The target is the YedD-like protein from Raoultella sp. BIGb0138.

Target sequence: MKKIVIAGALFTLAGCVQVDNYDEVVKAPAPAGLEGYWQSKGPQSEMMSPDAIASLMVTKNGDTFDCRQWQRVIALPGKLMQRDDQVYNVTSGLDVYPVERSGNTLRYDRMTLTRVDRLTAECEQAWKKAAAETSAP

Starting minibinder sequence: GIEEIIIEIEIIIIILQILFKEVDKEEEGSENEKILERIIYKLFKELFYLEQKLVEELEKQNQ

Predicted structure:
């Protein structure tokens, strides 16, 4: 009986990953191979945004940038978080996404992303604006 | 079913079209802009999910 209760508690914790406070997330460095730029291969909506691109930037120190190019660029900085041998991206909006790499592909937010050499011009501009605002007095 | 998925997709598209118009009226960097962008972000994710689900259901009918 005692072993069953302990196992039940562990499964409950492992099955529910939530973050209530972004500032309390301990940023984890990027695991080998995760650093870089990742981009969706297909449309983000065939019916509404067939040309939309989703991008994820991951730095060596675990900073991230989740950039969605719909009719408007909507982007969220974030942090990598490691919990129970799983890597997550936690966005500033408190989205918690498992991040799973297989070679040059990445499963992220129900999408399959592929490694690319750079952000799109639009997402790079958004990143530079966000970085400039952080550095400005 | 498929009909229900299509109805949900159509509703979400209408809402998104309205939200894109409303967010463009907001001052850049305002709290209202951020709130609307969070809603747009979540609805587009749901739309992506529903479109994938629709394709899967249509493929089942062709088998």
């Amino acid at each position: 009986m005692k072993k069953i209760v302990i196992a039940g508690a562990l499964f409950t914790l492992a099955g529910c990953v939530q973050v209530d406070n972004y500032d309390e997330v301990v940023k984890a460095p990027a695991p080998a191979g995760l650093e870089g730029y990742w981009q969706s291969k297909g449309p983000q909506s065939e019916m509404m945004s067939p040309d939309a691109i989703a991008s994820l930037m991951v730095t060596k120190n675990g900073d991230t940038f989740d950039c969605r190019q719909w009719q408007r660029v909507i982007a969220l900085p974030g942090k990598l978080m490691q919990r129970d041998d799983q890597v997550y991206n936690v966005t500033s909006g408190l989205d918690v996404y498992p991040v799973e790499r297989s070679g040059n592909t990445l499963r992220y937010d129900r999408m399959t992303l592929t490694r690319v050499d750079r952000l799109t011009a639009e997402c790079e501009q958004a990143w530079k604006k966000a970085a400039a605002e952080t550095s400005a007095p | 079913g498929i009909e229900e998925i299509i109805i949900e997709i159509e509703i979400i598209i209408i809402i998104l079209q309205i939200l894109f118009k409303e967010v463009d009226k907001e001052e850049e960097g305002s709290e209202n802009e951020k709130i609307l962008e969070r809603i747009i972000y979540k609805l587009f994710k749901e739309l992506f999910y529903l479109e994938q689900k629709l394709v899967e259901e249509l493929e089942k009918q062709n088998q």

All structures and binding outcomes described here were computed, and none was measured.

The first variant, Y41V, was predicted to bind more weakly than the starting design, which remained the parent. Tyr41, on the binder's second helix, had hydrogen-bonded to the target's Asp66, Arg68 and Tyr97 while lying against Trp70, Ile74 and Leu76. Valine touched only Trp70, presumably lacking both the reach and the hydroxyl to serve this partly polar, partly greasy site.

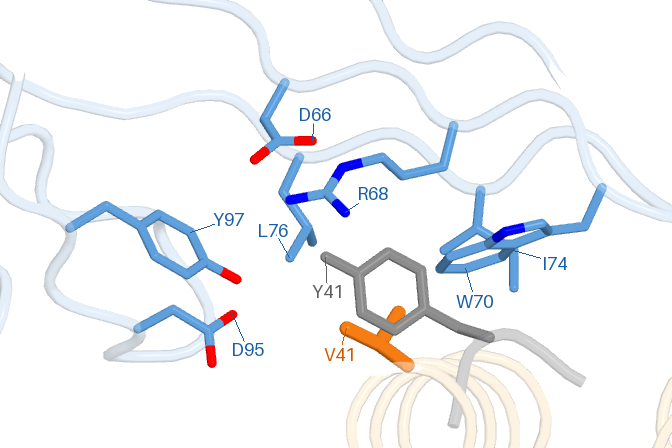
Y41V near target Asp66, Arg68, Trp70 and Tyr97, with the old side chain in gray, the new one in orange and target residues in blue. Throughout, dashed lines are the polar contacts of just the one model drawn; the description keeps to bonds found in a majority of the models.

L16F, on the first helix, left predicted binding about the same and was not kept. Leucine had rested on the target's Met48, whereas phenylalanine met Trp70 in a shifted pose, as did binder Ile13 and Phe20. One hydrophobic contact seems to have been traded for another of similar worth.

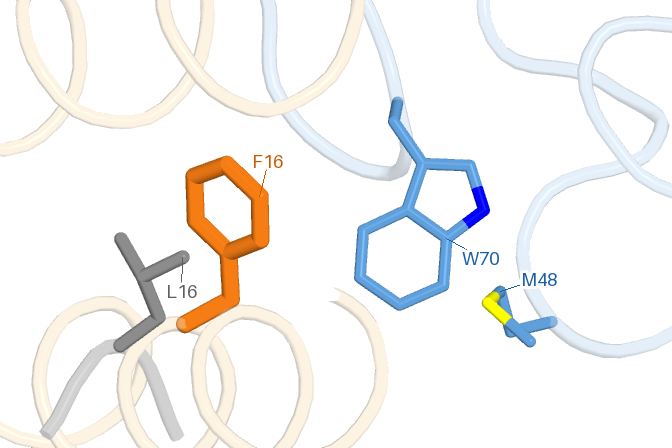
L16F with target Met48 and Trp70.

F44I also made no appreciable difference to predicted binding, and the parent stood. On the second helix, Phe44 had covered the target's Ser45, Met48, Ser49 and Trp70. Isoleucine gave up the serines but held Met48 and Trp70, suggesting that an aromatic ring was dispensable here.

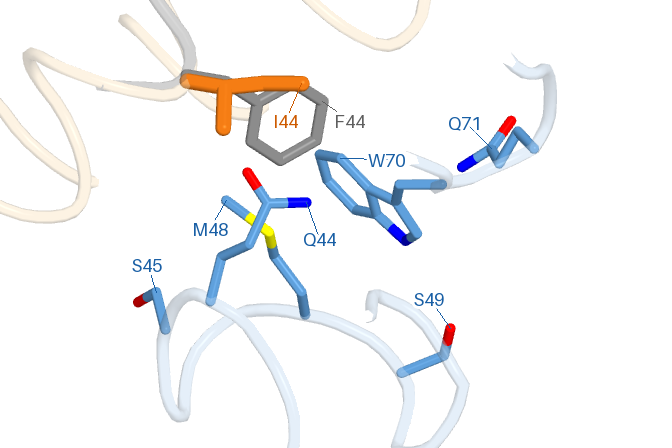
F44I among target Ser45, Met48, Ser49 and Trp70.

With F44V, the binder was predicted to bind more weakly. Valine, a carbon shorter than isoleucine, kept Trp70 but no longer reached the target's Met48. The position probably needed enough hydrophobic bulk to span the two.

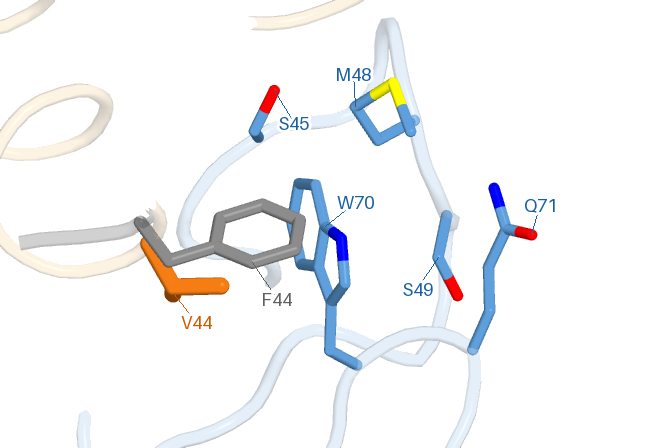
F44V with target Ser45, Met48, Ser49 and Trp70.

Y49W was essentially neutral in the model and was not carried forward. Tryptophan lay against the target's Arg110 from the second helix, just as tyrosine had. Either flat ring is a reasonable partner for an arginine side chain.

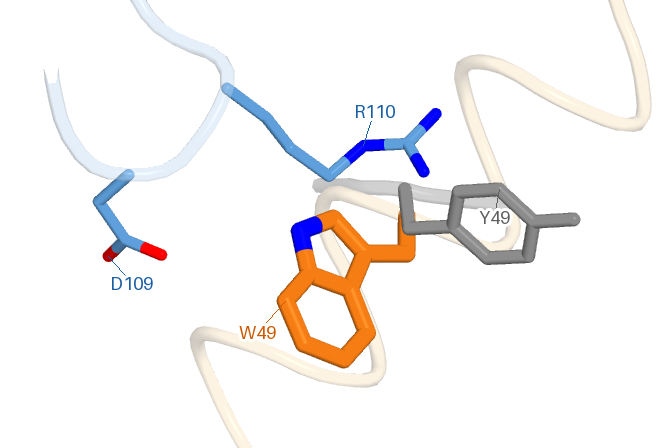
Y49W beside target Asp109 and Arg110.

Y49K was less likely to bind, by the model. It replaced the ring with a positive charge close to the target's Arg110, and the pose shifted, taking binder Ile13, Leu16 and Phe20 off Met48. Repulsion, together with the lost ring contact, is a plausible cause.

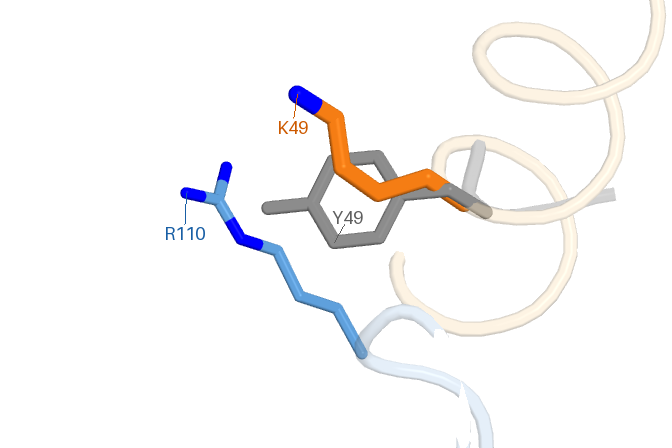
Y49K and target Arg110, with the old binder overlaid on the new pose.

L16Y was predicted to bind more weakly than the parent. Like phenylalanine, tyrosine left the target's Met48 for Trp70 as the pose moved, and it added a hydrogen bond to the Trp70 backbone. That bond may not have repaid the cost of taking a hydroxyl out of water, though the contacts do not clearly explain why the two rings fared differently.

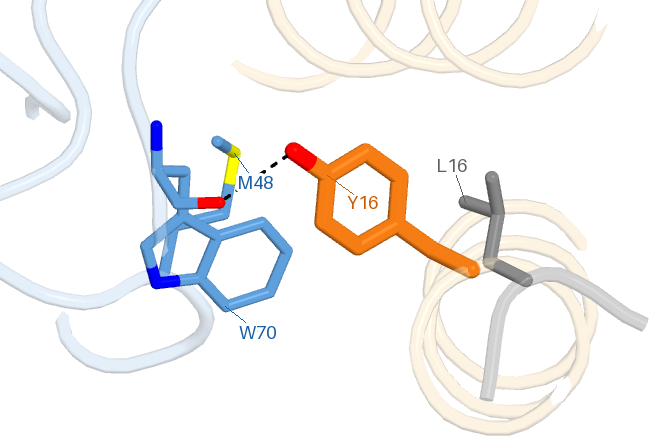
L16Y with target Met48 and Trp70.

For Y41Q, the model made binding far less likely. It could not place the binder with confidence, so no new contacts could be read. Glutamine can form hydrogen bonds, but it apparently could not replace a rigid ring that both covered the target's Ile74 and Leu76 and delivered a hydroxyl to the polar residues nearby.

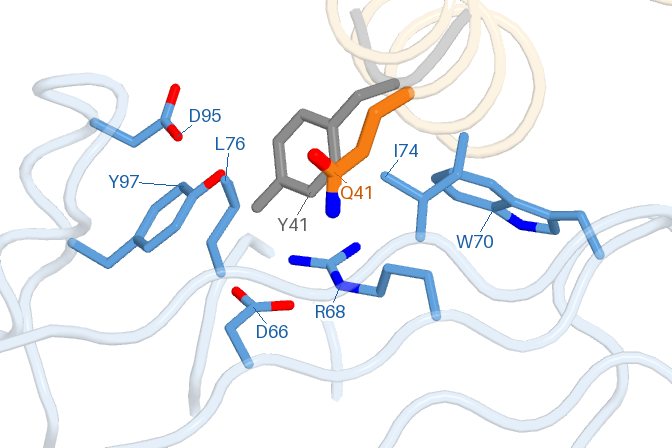
Y41Q, superposed on the parent's pose, near target Asp66, Arg68, Ile74, Leu76 and Tyr97.

E37V was predicted to bind far more weakly. Glu37, on the second helix, had formed a salt bridge with the target's Arg72 and leaned on Ile74, and valine retained only Ile74. Losing the charge pair may have mattered, as may valine's poor fit to a helical backbone.

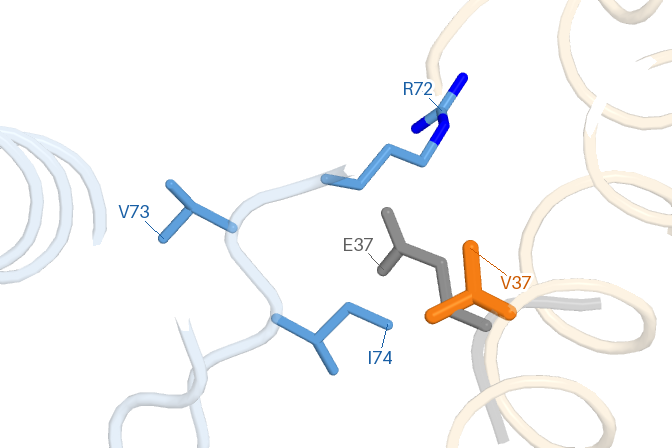
E37V beside target Arg72, Val73 and Ile74.

E51K was predicted to bind more tightly and became the parent. Late in the second helix, Glu51 had hydrogen-bonded to the target's Ser45 and to the backbone of Glu46 and Met47. Lysine gave up these bonds and rested on Met48. The pose shifted, with binder Ile13 and Leu16 moving from Met48 to Trp70 and Gln17 joining them. Removing an acid from beside the target's Glu46 may have allowed a better overall fit. The move toward Trp70 is unlikely to be the whole explanation, since similar moves had brought no gain before.

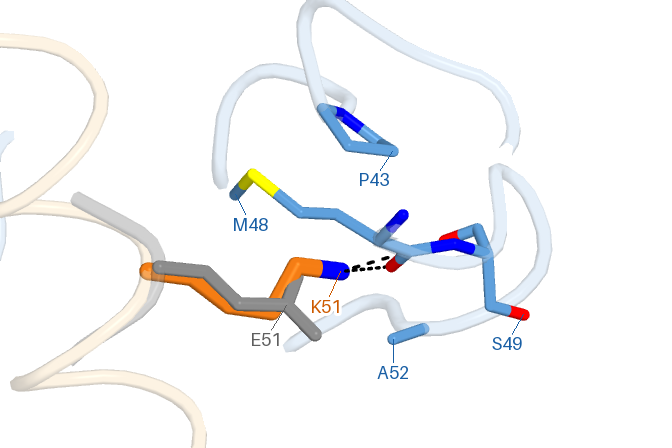
E51K near target Pro43, Met48, Ser49 and Ala52, with the old binder overlaid on the new pose.

Against this new parent, R38L was predicted to bind far more weakly. From the second helix, Arg38 had made a salt bridge with the target's Asp95 and a hydrogen bond to the Gly93 backbone. Leucine could make neither and only grazed Leu76. Binder Lys45 took up the pairing with Asp95, but this apparently did not replace the arginine's double grip.

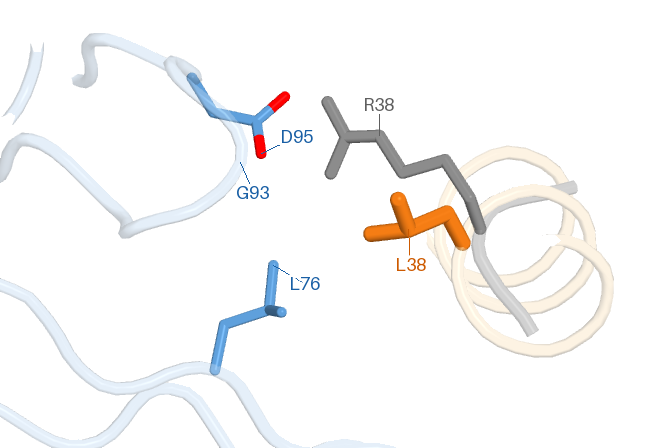
R38L with target Leu76, Gly93 and Asp95.

E8V was far less likely to bind, by the model. Glu8, on the first helix, had no consistent contact with the target, yet the variant yielded no reliable pose. The contacts do not explain this, although an effect on the binder's own helix or surface charge is possible.

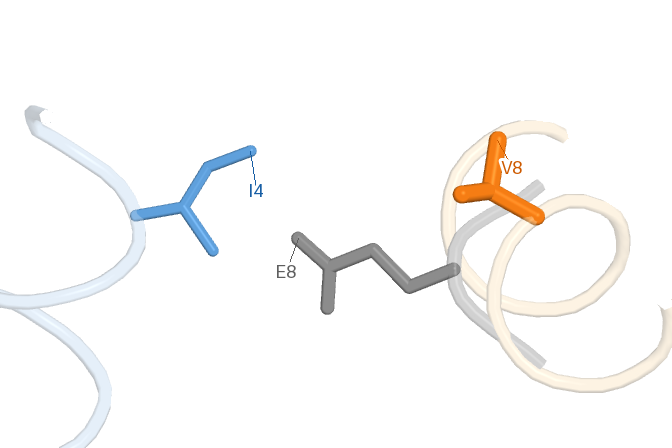
E8V, superposed on the parent's pose, with target Ile4.

The substitution F48W gave a binder predicted to bind far more weakly. In the parent, Phe48 on the second helix sat among the target's Ala52, Ile53, Ala54, Arg68 and Met111. Tryptophan lost Ala54 and Arg68 and touched Ser40 instead, while binder Gln52 lost its hydrogen bond to the Thr112 backbone. The larger ring was probably too big to seat as phenylalanine had.

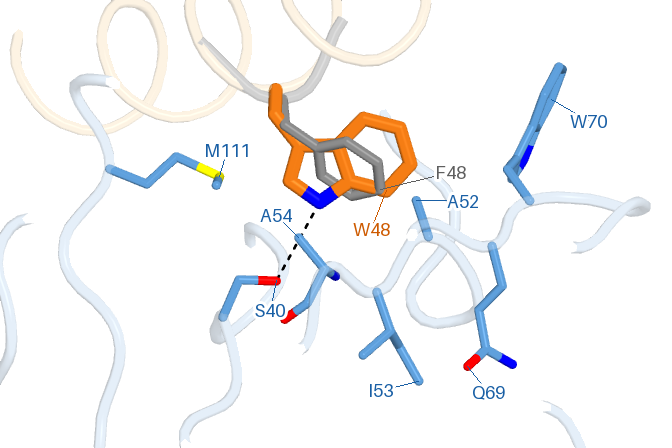
F48W among target Ser40, Ala52, Ile53, Ala54 and Met111.

K45F made binding far less likely in the model, which found no dependable placement for the binder. Lys45, on the second helix, had lain against the target's Tyr97, near the acidic Asp95 and Asp109. A flexible, positive side chain presumably suited those surroundings better than a stiff, uncharged ring.

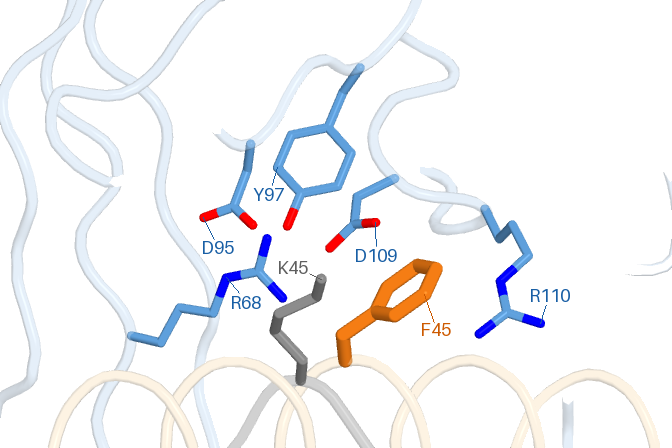
K45F near target Asp95, Tyr97, Asp109 and Arg110.

D24F was likewise far less likely to bind, by the model. Asp24, at the end of the first helix, had formed a salt bridge with the target's Arg72. Phenylalanine removed that charge pair, and the binder's position became uncertain.

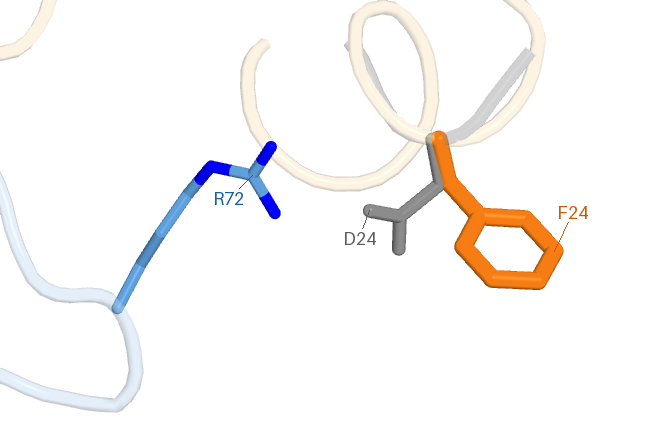
D24F, superposed on the parent's pose, with target Arg72.

D24Y was predicted to bind far more weakly than the parent. This variant could be placed, but the tyrosine made no lasting contact with the target, and binder Glu33 paired with Arg72 instead. Both aromatic substitutions suggest that an acid at position 24 itself was valuable, and that another acid nearby could not make up for it.

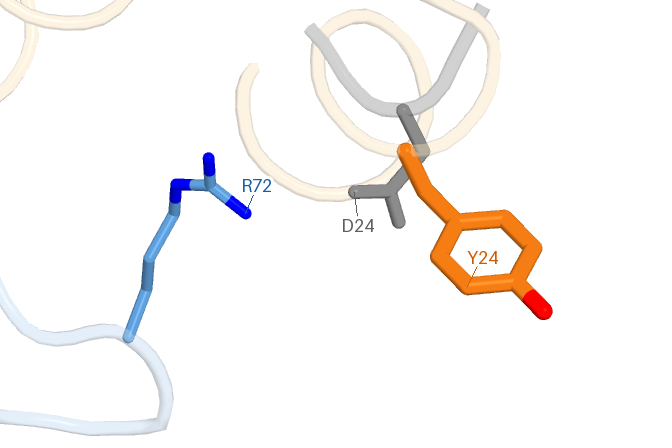
D24Y beside target Arg72.

With Y41L, predicted binding was far weaker. Leucine touched only the target's Ile74, abandoning the hydrogen bonds to Asp66, Arg68 and Tyr97, and binder Arg38 also let go of Gly93 and Asp95. Taken with valine and glutamine, this implies that the site needed tyrosine's combination of ring and hydroxyl.

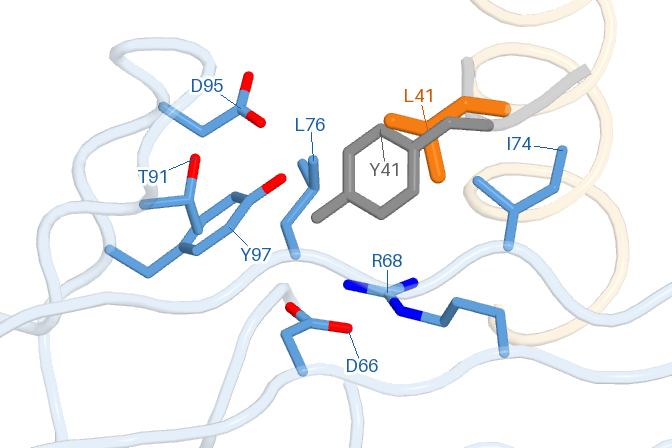
Y41L among target Asp66, Arg68, Ile74, Leu76, Asp95 and Tyr97.

K51N was predicted to bind more tightly and replaced the parent. Asparagine kept lysine's contact with the target's Met48 and added hydrogen bonds to both the side chain and the backbone of Ser45. Binder Leu54 moved onto Ser45, and Ile9 and Glu10 settled against Met47. A short, neutral amide seems to have restored polar pairing with this loop without bringing back glutamate's charge.

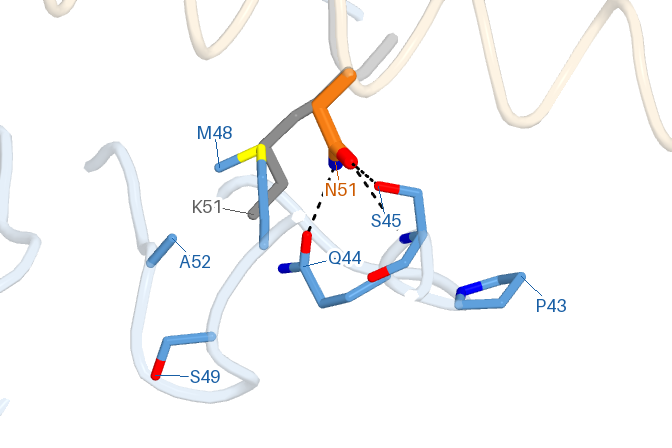
K51N near target Pro43, Gln44, Ser45 and Met48.

This design was the best overall. It differed from the start only by E51N, reached by way of lysine, yet was predicted to bind far more tightly, with a confidently modelled interface.

Final sequence: GIEEIIIEIEIIIIILQILFKEVDKEEEGSENEKILERIIYKLFKELFYLNQKLVEELEKQNQ

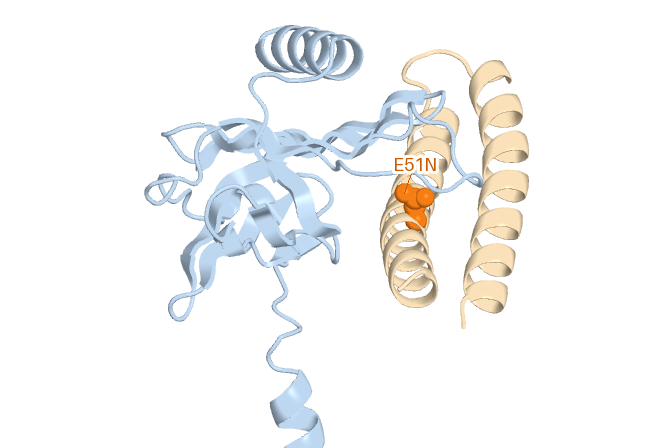
The whole final complex, with the target in pale blue, the binder in pale orange and the changed side chain, Asn51, as orange spheres.

For this target, the predictions favor a binder whose second helix carries most of the interface. They favor tyrosine at 41 to bond with the target's Asp66, Arg68 and Tyr97, phenylalanine at 48 to fit among Ala52, Ile53, Ala54 and Met111, and asparagine at 51 to pair with Ser45. Position 44 did best with a sizeable hydrophobe against the target's Trp70, position 16 with leucine or phenylalanine, and position 49 with an aromatic ring on Arg110. Around these, the model preferred complementary charge: binder Asp24 for target Arg72, Arg38 for Asp95, and Lys45 by Tyr97 and Asp109. Binder Glu37 and Glu8 also appear worth keeping, although in the final complex the former touched only Ile74 and the latter made no steady contact. The predictions argue against swapping these charged residues for hydrophobic ones, shrinking 41, cutting 44 down to valine, enlarging 48, putting tyrosine at 16, or placing a positive charge next to the target's Arg110.